A minibinder for a CMP/dCMP-type deaminase domain

The binder covered a helix, a neighbouring strand and the surrounding loops on a CMP/dCMP-type deaminase domain-containing protein from leotiomyceta. This surface offered a hydrophobic patch, a strand edge available for backbone pairing, and a rim of mostly acidic side chains.

Target sequence: MRQANAALSQLVSPCPFGAFGTVIVNHTALGADGMGELVCMGANNISMTGNPTLHGEIAAINNCSAILTDPTGPYNLTTSQAQRAFSSLSLYTNAESCPMCASAIRWSGFKEYIYGTSIDTLIAHGWGQIRIPSIEVFAQSFDLTYSSRLMGEVLTNETDPYFLWQYNPDYPCPSGCARSGGSGVCLPE

Starting binder sequence: RFLRRVRRLRRIIRRIQRNPERAAALRSLEIRRHRDDDGGDDYVEFILTNIFGGTTTFVIYPRPPV

Predicted structure:
Amino acid sequence: MRQANAALSQLVSPCPFGAFGTVIVNHTALGADGMGELVCMGANNISMTGNPTLHGEIAAINNCSAILTDPTGPYNLTTSQAQRAFSSLSLYTNAESCPMCASAIRWSGFKEYIYGTSIDTLIAHGWGQIRIPSIEVFAQSFDLTYSSRLMGEVLTNETDPYFLWQYNPDYPCPSGCARSGGSGVCLPE
Amino acid sequence: RFLRRVRRLRRIIRRIQRNPERAAALRSLEIRRHRDDDGGDDYVEFILTNIFGGTTTFVIYPRPPV
């Protein structure tokens, strides 16, 4: 079983309007259930910081850097060691990263980048998106020294429900949520 | 759809190959087809290897993995 289910279950609400979440995992150290070690996570933090670029992926990368280099933490890495450590980490995000975040992931040199619901799917269901897919960002940057593996549309049967209801009142709410009056916004039950 | 994603990726790669300066940095393109290997799904890999030894790998699933 891939870790995408566990990563996506880290969301605070079962149906937030901006349902974007990211986790970063170390697969070289396995957890009790064989899912790897959760190193850090991030959610869109724009409203808390006022930083309009602080998408879930950017927040997760920042948090990873801080956690890896914390002298009182479990890793206590130097800045050079933390930079190299990203090549052993896997980033999971429940929707395809915009080109800003895909570029940040590419520059970070993650071993693996895994996304769920595609940009195309988001657009088809009413989301505004910068129409540059992650495969374009990674293919055009093939000549960087960072090696990466990109896996897209993983567990879309589980990620899509979080993104397809916001602009389509006929689409069912995610598990644990319901619409008031049958046509409103999905809210926790 | 799987075919749309494969066509899009091949189109991007062809644009790279048509630019002599960019193509000079590309050592190889390898395409591998994989069958279910441990309860996982079938998938196709595109592996771009640059002249510095770095690899960029794209995994495309015919059906979304469960």
């Amino acid at each position: 079983m891939r870790q995408a289910n566990a990563a996506l279950s880290q969301l605070v609400s079962p149906c937030p309007f901006g349902a974007f979440g990211t986790v970063i995992v170390n697969h070289t150290a396995l957890g009790a259930d064989g899912m790897g070690e959760l190193v850090c996570m991030g959610a869109n933090n724009i409203s808390m910081t006022g930083n309009p670029t602080l998408h879930g992926e950017i927040a997760a990368i920042n948090n990873c850097s801080a956690i890896l280099t914390d002298p009182t933490g479990p890793y206590n890495l130097t800045t050079s060691q933390a930079q190299r450590a990203f090549s052993s980490l896997s980033l999971y995000t429940n929707a395809e990263s915009c080109p800003m975040c895909a570029s940040a992931i590419r520059w970070s040199g993650f071993k693996e980048y895994i996304y769920g619901t595609s940009i195309d799917t988001l657009i088809a269901h009413g989301w505004g998106q910068i129409r540059i897919p992650s495969i374009e960002v990674f293919a055009q940057s093939f000549d960087l020294t960072y090696s990466s593996r990109l896996m897209g549309e993983v567990l879309t049967n589980e990620t899509d429900p979080y993104f397809l209801w916001q602009y389509n009142p006929d689409y069912p709410c995610p598990s644990g949520c319901a619409r008031s009056g049958g046509s409103g916004v999905c809210l926790p039950e | 759809r799987f075919l749309r994603r494969v066509r899009r990726l091949r189109r991007i790669i062809r644009r790279i190959q048509r630019n002599p300066e960019r193509a000079a940095a590309l050592r190889s393109l390898e395409i591998r087809r994989h069958r279910d290997d441990d309860g996982g799904d079938d998938y196709v890999e595109f592996i771009l290897t640059n002249i510095f030894g770095g690899t960029t790998t794209f995994v495309i699933y015919p059906r979304p993995p469960v």

Every structure and every effect on binding described here was computed rather than measured. Residues numbered up to 66 belong to the binder, and those above 100 to the target.

In the starting model, the binder's first helix lay against target I135, E136, A139 and Q140. Binder I16, A25, L26, L48 and N50 gathered around target F142, and the binder's third strand paired with target S148 and L150. Each step applied several swaps to the template, meaning the best design so far, which at first was the starting binder.

1. The variant with L9->P and E45->Q lost to the template on predicted affinity. In the first helix, P9 still touched target I135, as leucine had. In the second strand, Q45 made a hydrogen bond to target R149 where glutamate had made a salt bridge. Proline tends to disrupt a helix and glutamine lacks the complementary charge, so either swap could have been responsible.

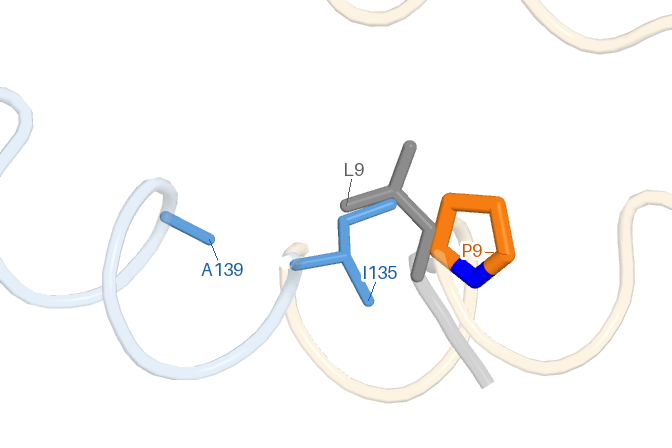
L9->P beside target I135 and A139, with the old side chain in gray, the new one in orange and target residues in blue. Dashes in these pictures mark polar contacts in a single prediction; the description keeps to bonds found in a majority of the models.

2. With H34->F and T55->P, the modelled bond with the target was weaker than in the template. Position 34, in the first strand, made no lasting target contact in either form. In the third strand, P55 kept the backbone pairing with target S148 but only rested against S147, to which the threonine backbone had hydrogen-bonded. Binder I16 also lost touch with A139. Proline has no backbone NH to donate, which may account for part of the loss.

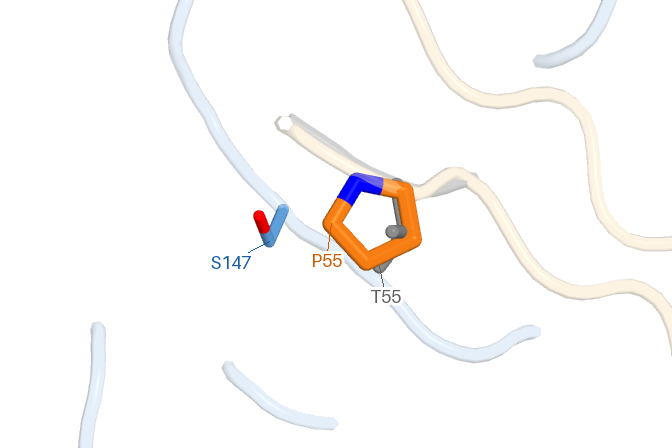
T55->P next to target S147.

3. The predicted effect of T56->L and F58->I on binding was neutral, and the template stayed. Both positions lay in the third strand. L56 gave up threonine's hydrogen bond to target R106, kept F138 and reached F142. The smaller I58 retained A139 and L150 but let go of I135 and F138. Contacts elsewhere shifted in both directions, so gains and losses may have cancelled.

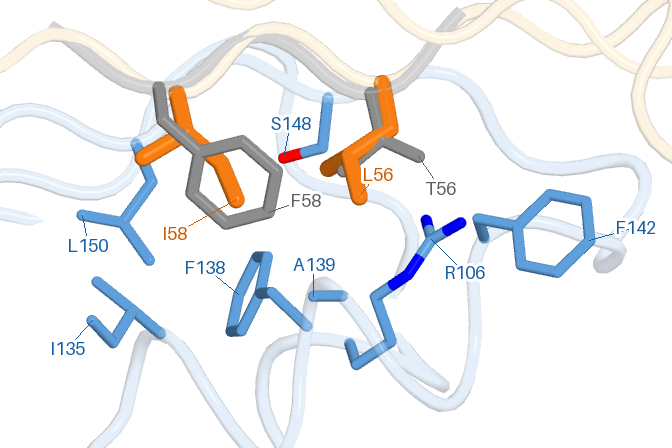
F58->I and T56->L among target R106, I135, F138, A139, F142 and L150.

4. The thing to know about T55->S and T57->V was that they left the computed interaction about where it had been. S55 preserved the backbone bonds to target S147 and S148. V57, like threonine, paired with S148 and L150 and lay against R149. These hydrogen bonds came from the binder's main chain, which probably explains the tolerance. Neither swap was carried forward.

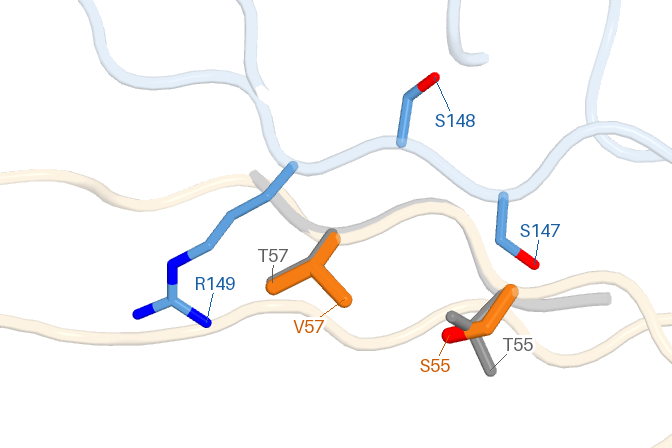
T57->V and T55->S alongside target S147, S148 and R149.

5. The mutant with L9->Q, I12->V and R22->L looked like a setback in the prediction. In the first helix, Q9 still met target I135, and V12 still met I135 and E136. In the second helix, L22 leaned on F142 but lost arginine's hydrogen bonds to the side chain and backbone of Q140. Those missing bonds were one plausible cost, and poorer hydrophobic cover for I135 was another.

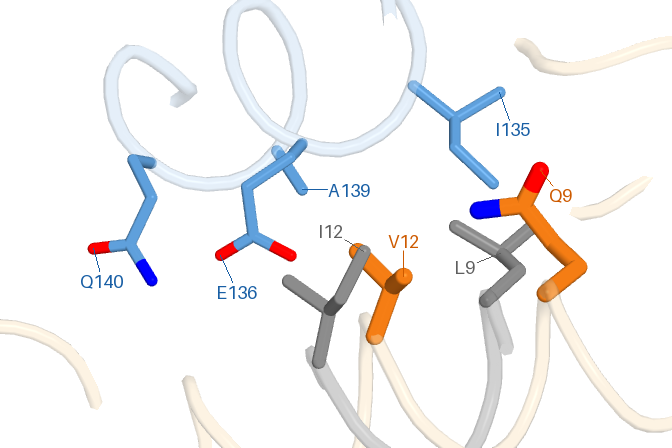
I12->V and L9->Q facing target I135, E136, A139 and Q140.

6. With I16->K, R22->W and V66->A, predicted binding worsened. K16, in the first helix, formed a salt bridge with target E136 and a hydrogen bond to Q140, but gave up isoleucine's packing against A139 and F142. W22 exchanged the Q140 bonds for contact with F142 and a bond to the A139 backbone. Terminal position 66 only grazed the target either way. The new polar contacts apparently did not repay what had been removed.

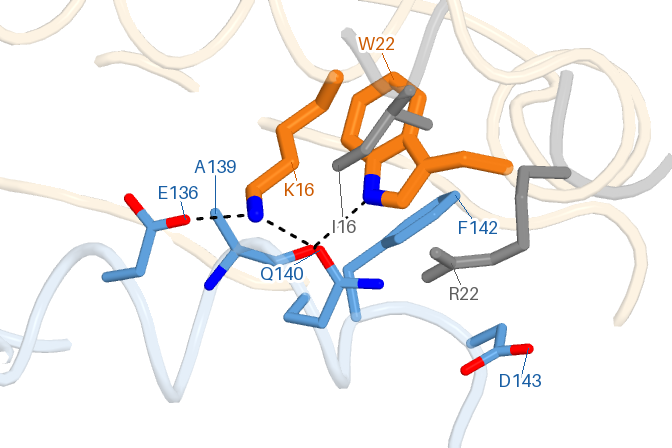
I16->K and R22->W near target E136, A139, Q140, F142 and D143.

7. Against the template, the variant with I16->M, E45->G and V59->I lost on computed affinity. M16 kept the same target partners, and I59 in the third strand still touched R149 and M151 while pairing with L150. G45, however, lost the salt bridge to R149. Since glycine also tends to destabilize strands, it was the likeliest cause, though it was not tested alone.

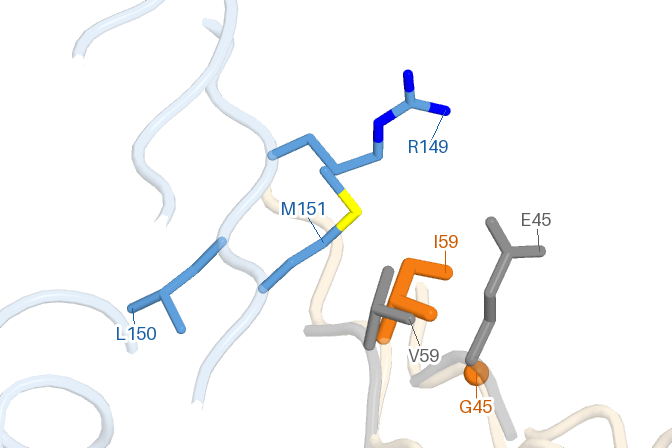
V59->I and E45->G with target R149, L150 and M151.

8. In the variant with I12->D and N50->L, binding was predicted to be far weaker than in the template. The binder could not be placed reliably, so its new contacts were unknown. Previously, I12 had rested on target I135 and E136, while N50 in the second strand had hydrogen-bonded to the backbone of F142 and L144. A leucine side chain cannot make those bonds, and aspartate may have been repelled by E136.

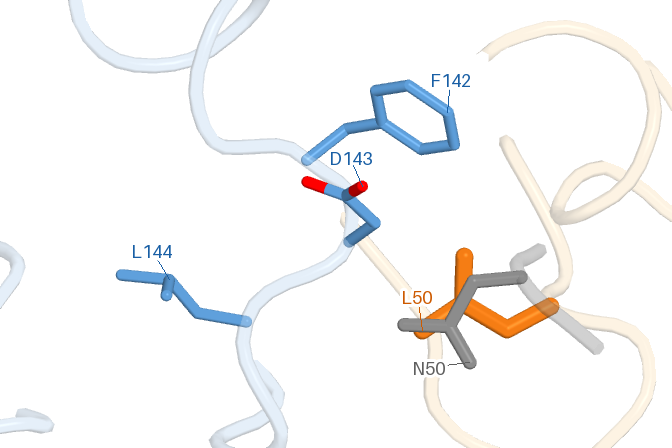
N50->L with target F142, D143 and L144.

9. The effect of L26->A and N50->Y was a large reduction in predicted binding. Again, no dependable arrangement of the complex emerged. In the template, both loop residue L26 and N50 had touched target F142. Alanine would cover less of that ring, and bulky tyrosine would be unlikely to reproduce asparagine's bonds to the target backbone.

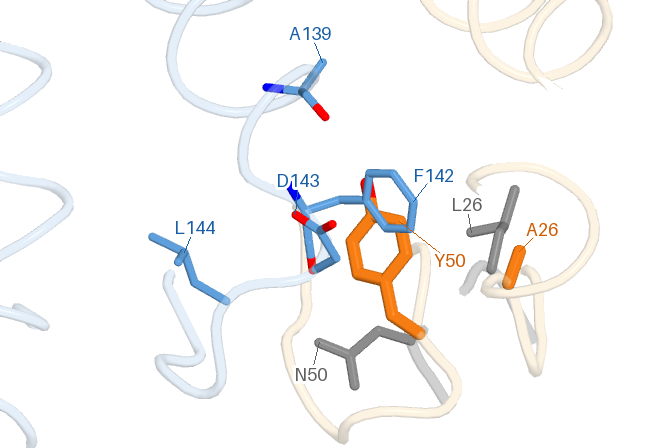
N50->Y and L26->A, laid onto the template's pose, near target A139, F142, D143 and L144.

10. Taken together, A25->R, T55->P and P64->S left the modelled interaction about as strong as before, and the template was unchanged. R25, in the second helix, kept alanine's contact with target F142 and added a salt bridge to D143. In the binder's tail, P64 had only brushed the target, whereas S64 hydrogen-bonded to the backbone of E153, L155 and T156 and to the T156 side chain. P55 again lost the bond to S147, possibly offsetting these gains.

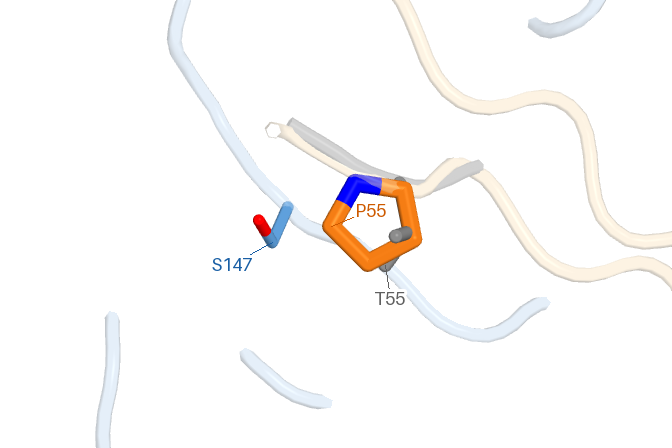
T55->P beside target S147.

11. The mutant with A25->R and P64->S looked like an improvement in the prediction and became the template. R25 again paired with target D143, S64 again bonded to the stretch from E153 to T156, and binder R1 gained a salt bridge to E153. A positive charge appeared to suit the acidic rim, and a small hydroxyl the exposed backbone, though their shares could not be separated. This variant differed from that of step 10 only in keeping T55, which suggested that proline had masked the benefit.

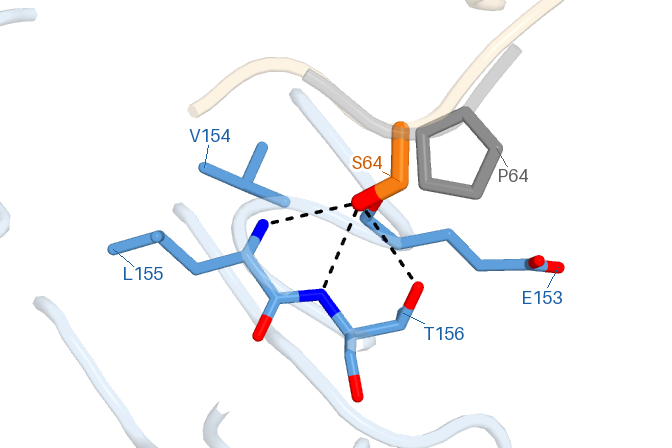
P64->S against target E153, V154, L155 and T156.

12. With E45->W, T57->Y and F58->I, modelled binding worsened relative to the new template. W45 lay against target R149 without a salt bridge, Y57 kept threonine's contacts, and I58 lost I135. In the tail, binder P65 lost both its packing on V154 and its backbone pairing with L155. The missing charge pair and the loosened tail were both plausible costs.

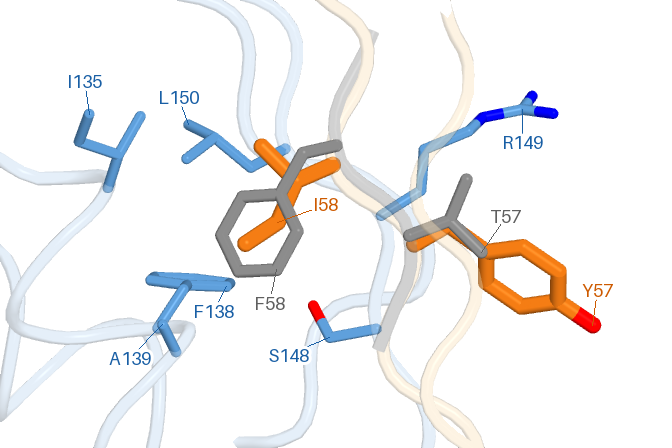
F58->I and T57->Y among target I135, F138, A139, S148, R149 and L150.

13. The variant with I12->R, R15->Y and L26->V lost heavily to the template on predicted affinity. R12 stayed on target I135 and formed a salt bridge with E136, while Y15, a helical turn away, lost its own bridge to E136 and held no steady contact. V26 still touched F142. Binder L9 came off I135, and R1 off E153. Placing a charge beside the hydrophobic patch may have hurt, but the contacts did not fully explain so large a drop.

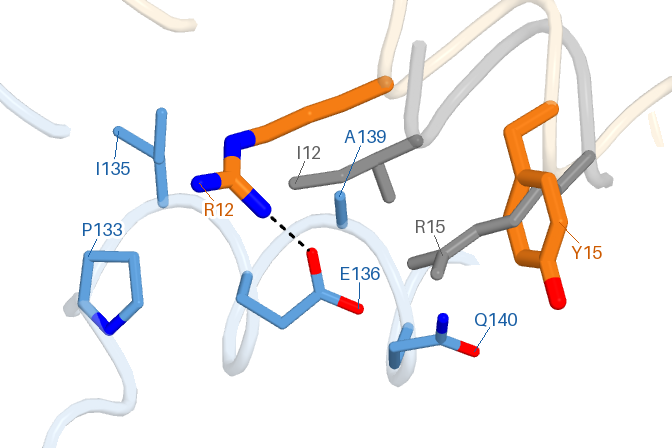
I12->R and R15->Y facing target P133, I135, E136, A139 and Q140.

14. With R15->K, E45->D and F58->W, the computed bond with the target was weaker than in the template. K15 did not sustain the salt bridge to target E136, although D45 preserved the one to R149. W58 kept phenylalanine's partners and added a hydrogen bond to the I135 backbone. Meanwhile, binder L9 and I12 lost I135, and V59 lost R149. The larger ring may have crowded the first helix away.

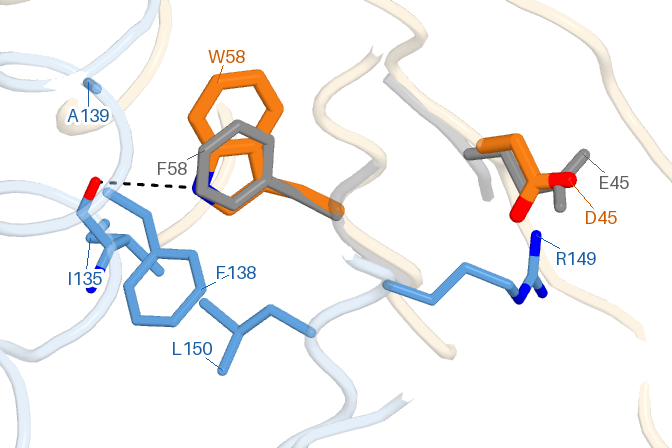
F58->W and E45->D with target I135, F138, A139, R149 and L150.

15. The predicted effect of L26->Y, T56->F and P65->F was a large reduction in binding. Y26 remained on target F142. F56 dropped the hydrogen bond to R106 and spread over F138, A139 and L150, while binder F58 lost F138 and A139, as though the two rings competed for one site. F65 gave up proline's hold on V154 and L155. Crowding in the patch and release of the tail could both have contributed.

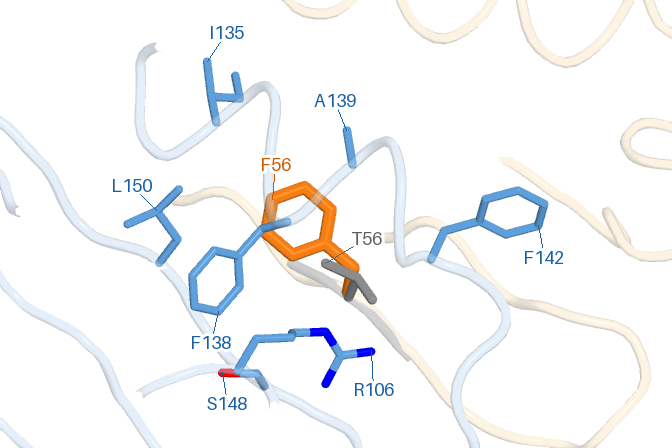
T56->F among target R106, I135, F138, A139, F142 and L150.

16. The thing to know about R8->L, F58->I and V66->Q was that they strengthened the predicted interaction, and all three entered the template. In the first helix, L8 surrendered arginine's salt bridge to target D120 and hardly met the target. Binder R5 took over D120 and also reached S118 and I135, while R1 lost its bridge to E153. I58 kept F138 and A139 but released I135 and L150. Q66 hydrogen-bonded to N157, replacing valine's backbone bond near the target's N terminus. F58->I had already appeared in a tie and a loss, so the gain may have depended on the repositioned R5 or the new tail bond.

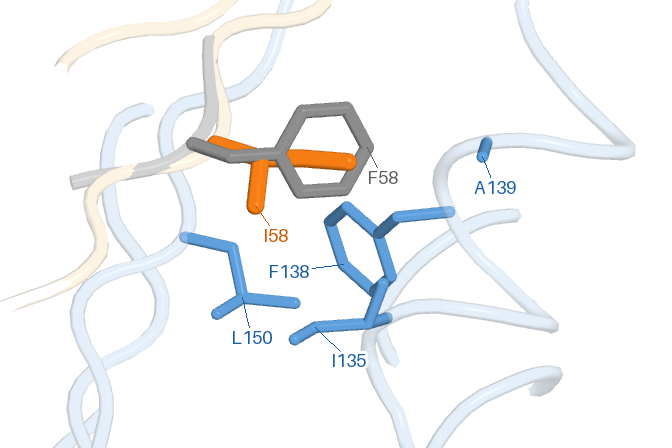
F58->I beside target I135, F138, A139 and L150.

17. The mutant with T55->A and R63->V looked like a wash in the prediction, and the template stayed. A55 retained the backbone bonds to target S147 and S148, while loop position 63 had no regular target partner before or after. As with serine earlier, the main chain at position 55 seemed to matter more than the side chain.

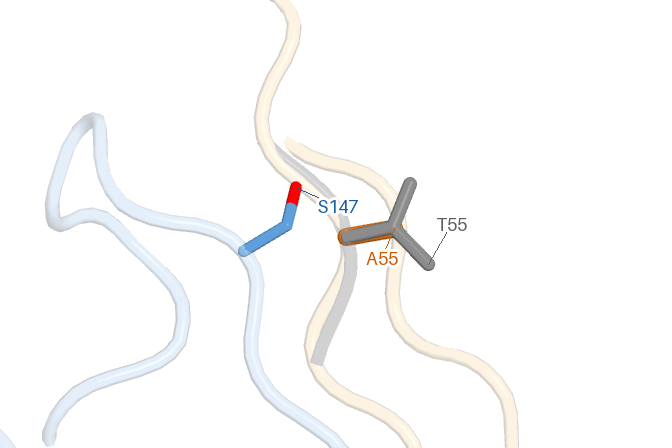
T55->A next to target S147.

The best design overall came from step 16 and carried R8->L, A25->R, F58->I, P64->S and V66->Q. It was predicted to bind far better than the starting binder, and its interface was modelled with confidence.

Final binder sequence: RFLRRVRLLRRIIRRIQRNPERAARLRSLEIRRHRDDDGGDDYVEFILTNIFGGTTTIVIYPRSPQ

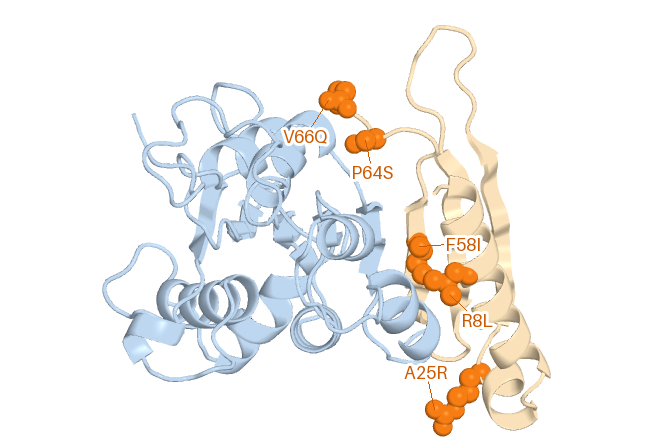
The whole final complex, with the target in pale blue, the binder in pale orange and the side chains that differ from the start as orange spheres.

The predictions favored a binder that paired with the target's strand and covered the hydrophobic patch beside it. Because swaps always came in groups, most preferences at single positions were inferences. Binder positions 55, 57 and 59 supplied the backbone pairing, with threonine, serine or alanine tolerated at 55 and threonine or valine at 57. Aliphatic side chains at 9, 12, 16, 26, 48 and 58 covered the patch from target I135 to F142, and phenylalanine also served at 58.

Around that core, the predictions favored matched polar partners: arginine at binder 5 for target D120 and E153, at 22 for Q140 and at 25 for D143, and an acid at 45 for R149. They also favored asparagine at 50 for the backbone of F142 and L144, and a tail of S64, P65 and Q66 along target E153 to N157. They argued against proline at 9 or 55, charged residues at 12 or 16, loss of the acid at 45, and added aromatic bulk at 56, 58 or 65. Both variants that replaced binder R15 fared worse, and every variant that replaced L26 or N50 was predicted to bind far more weakly.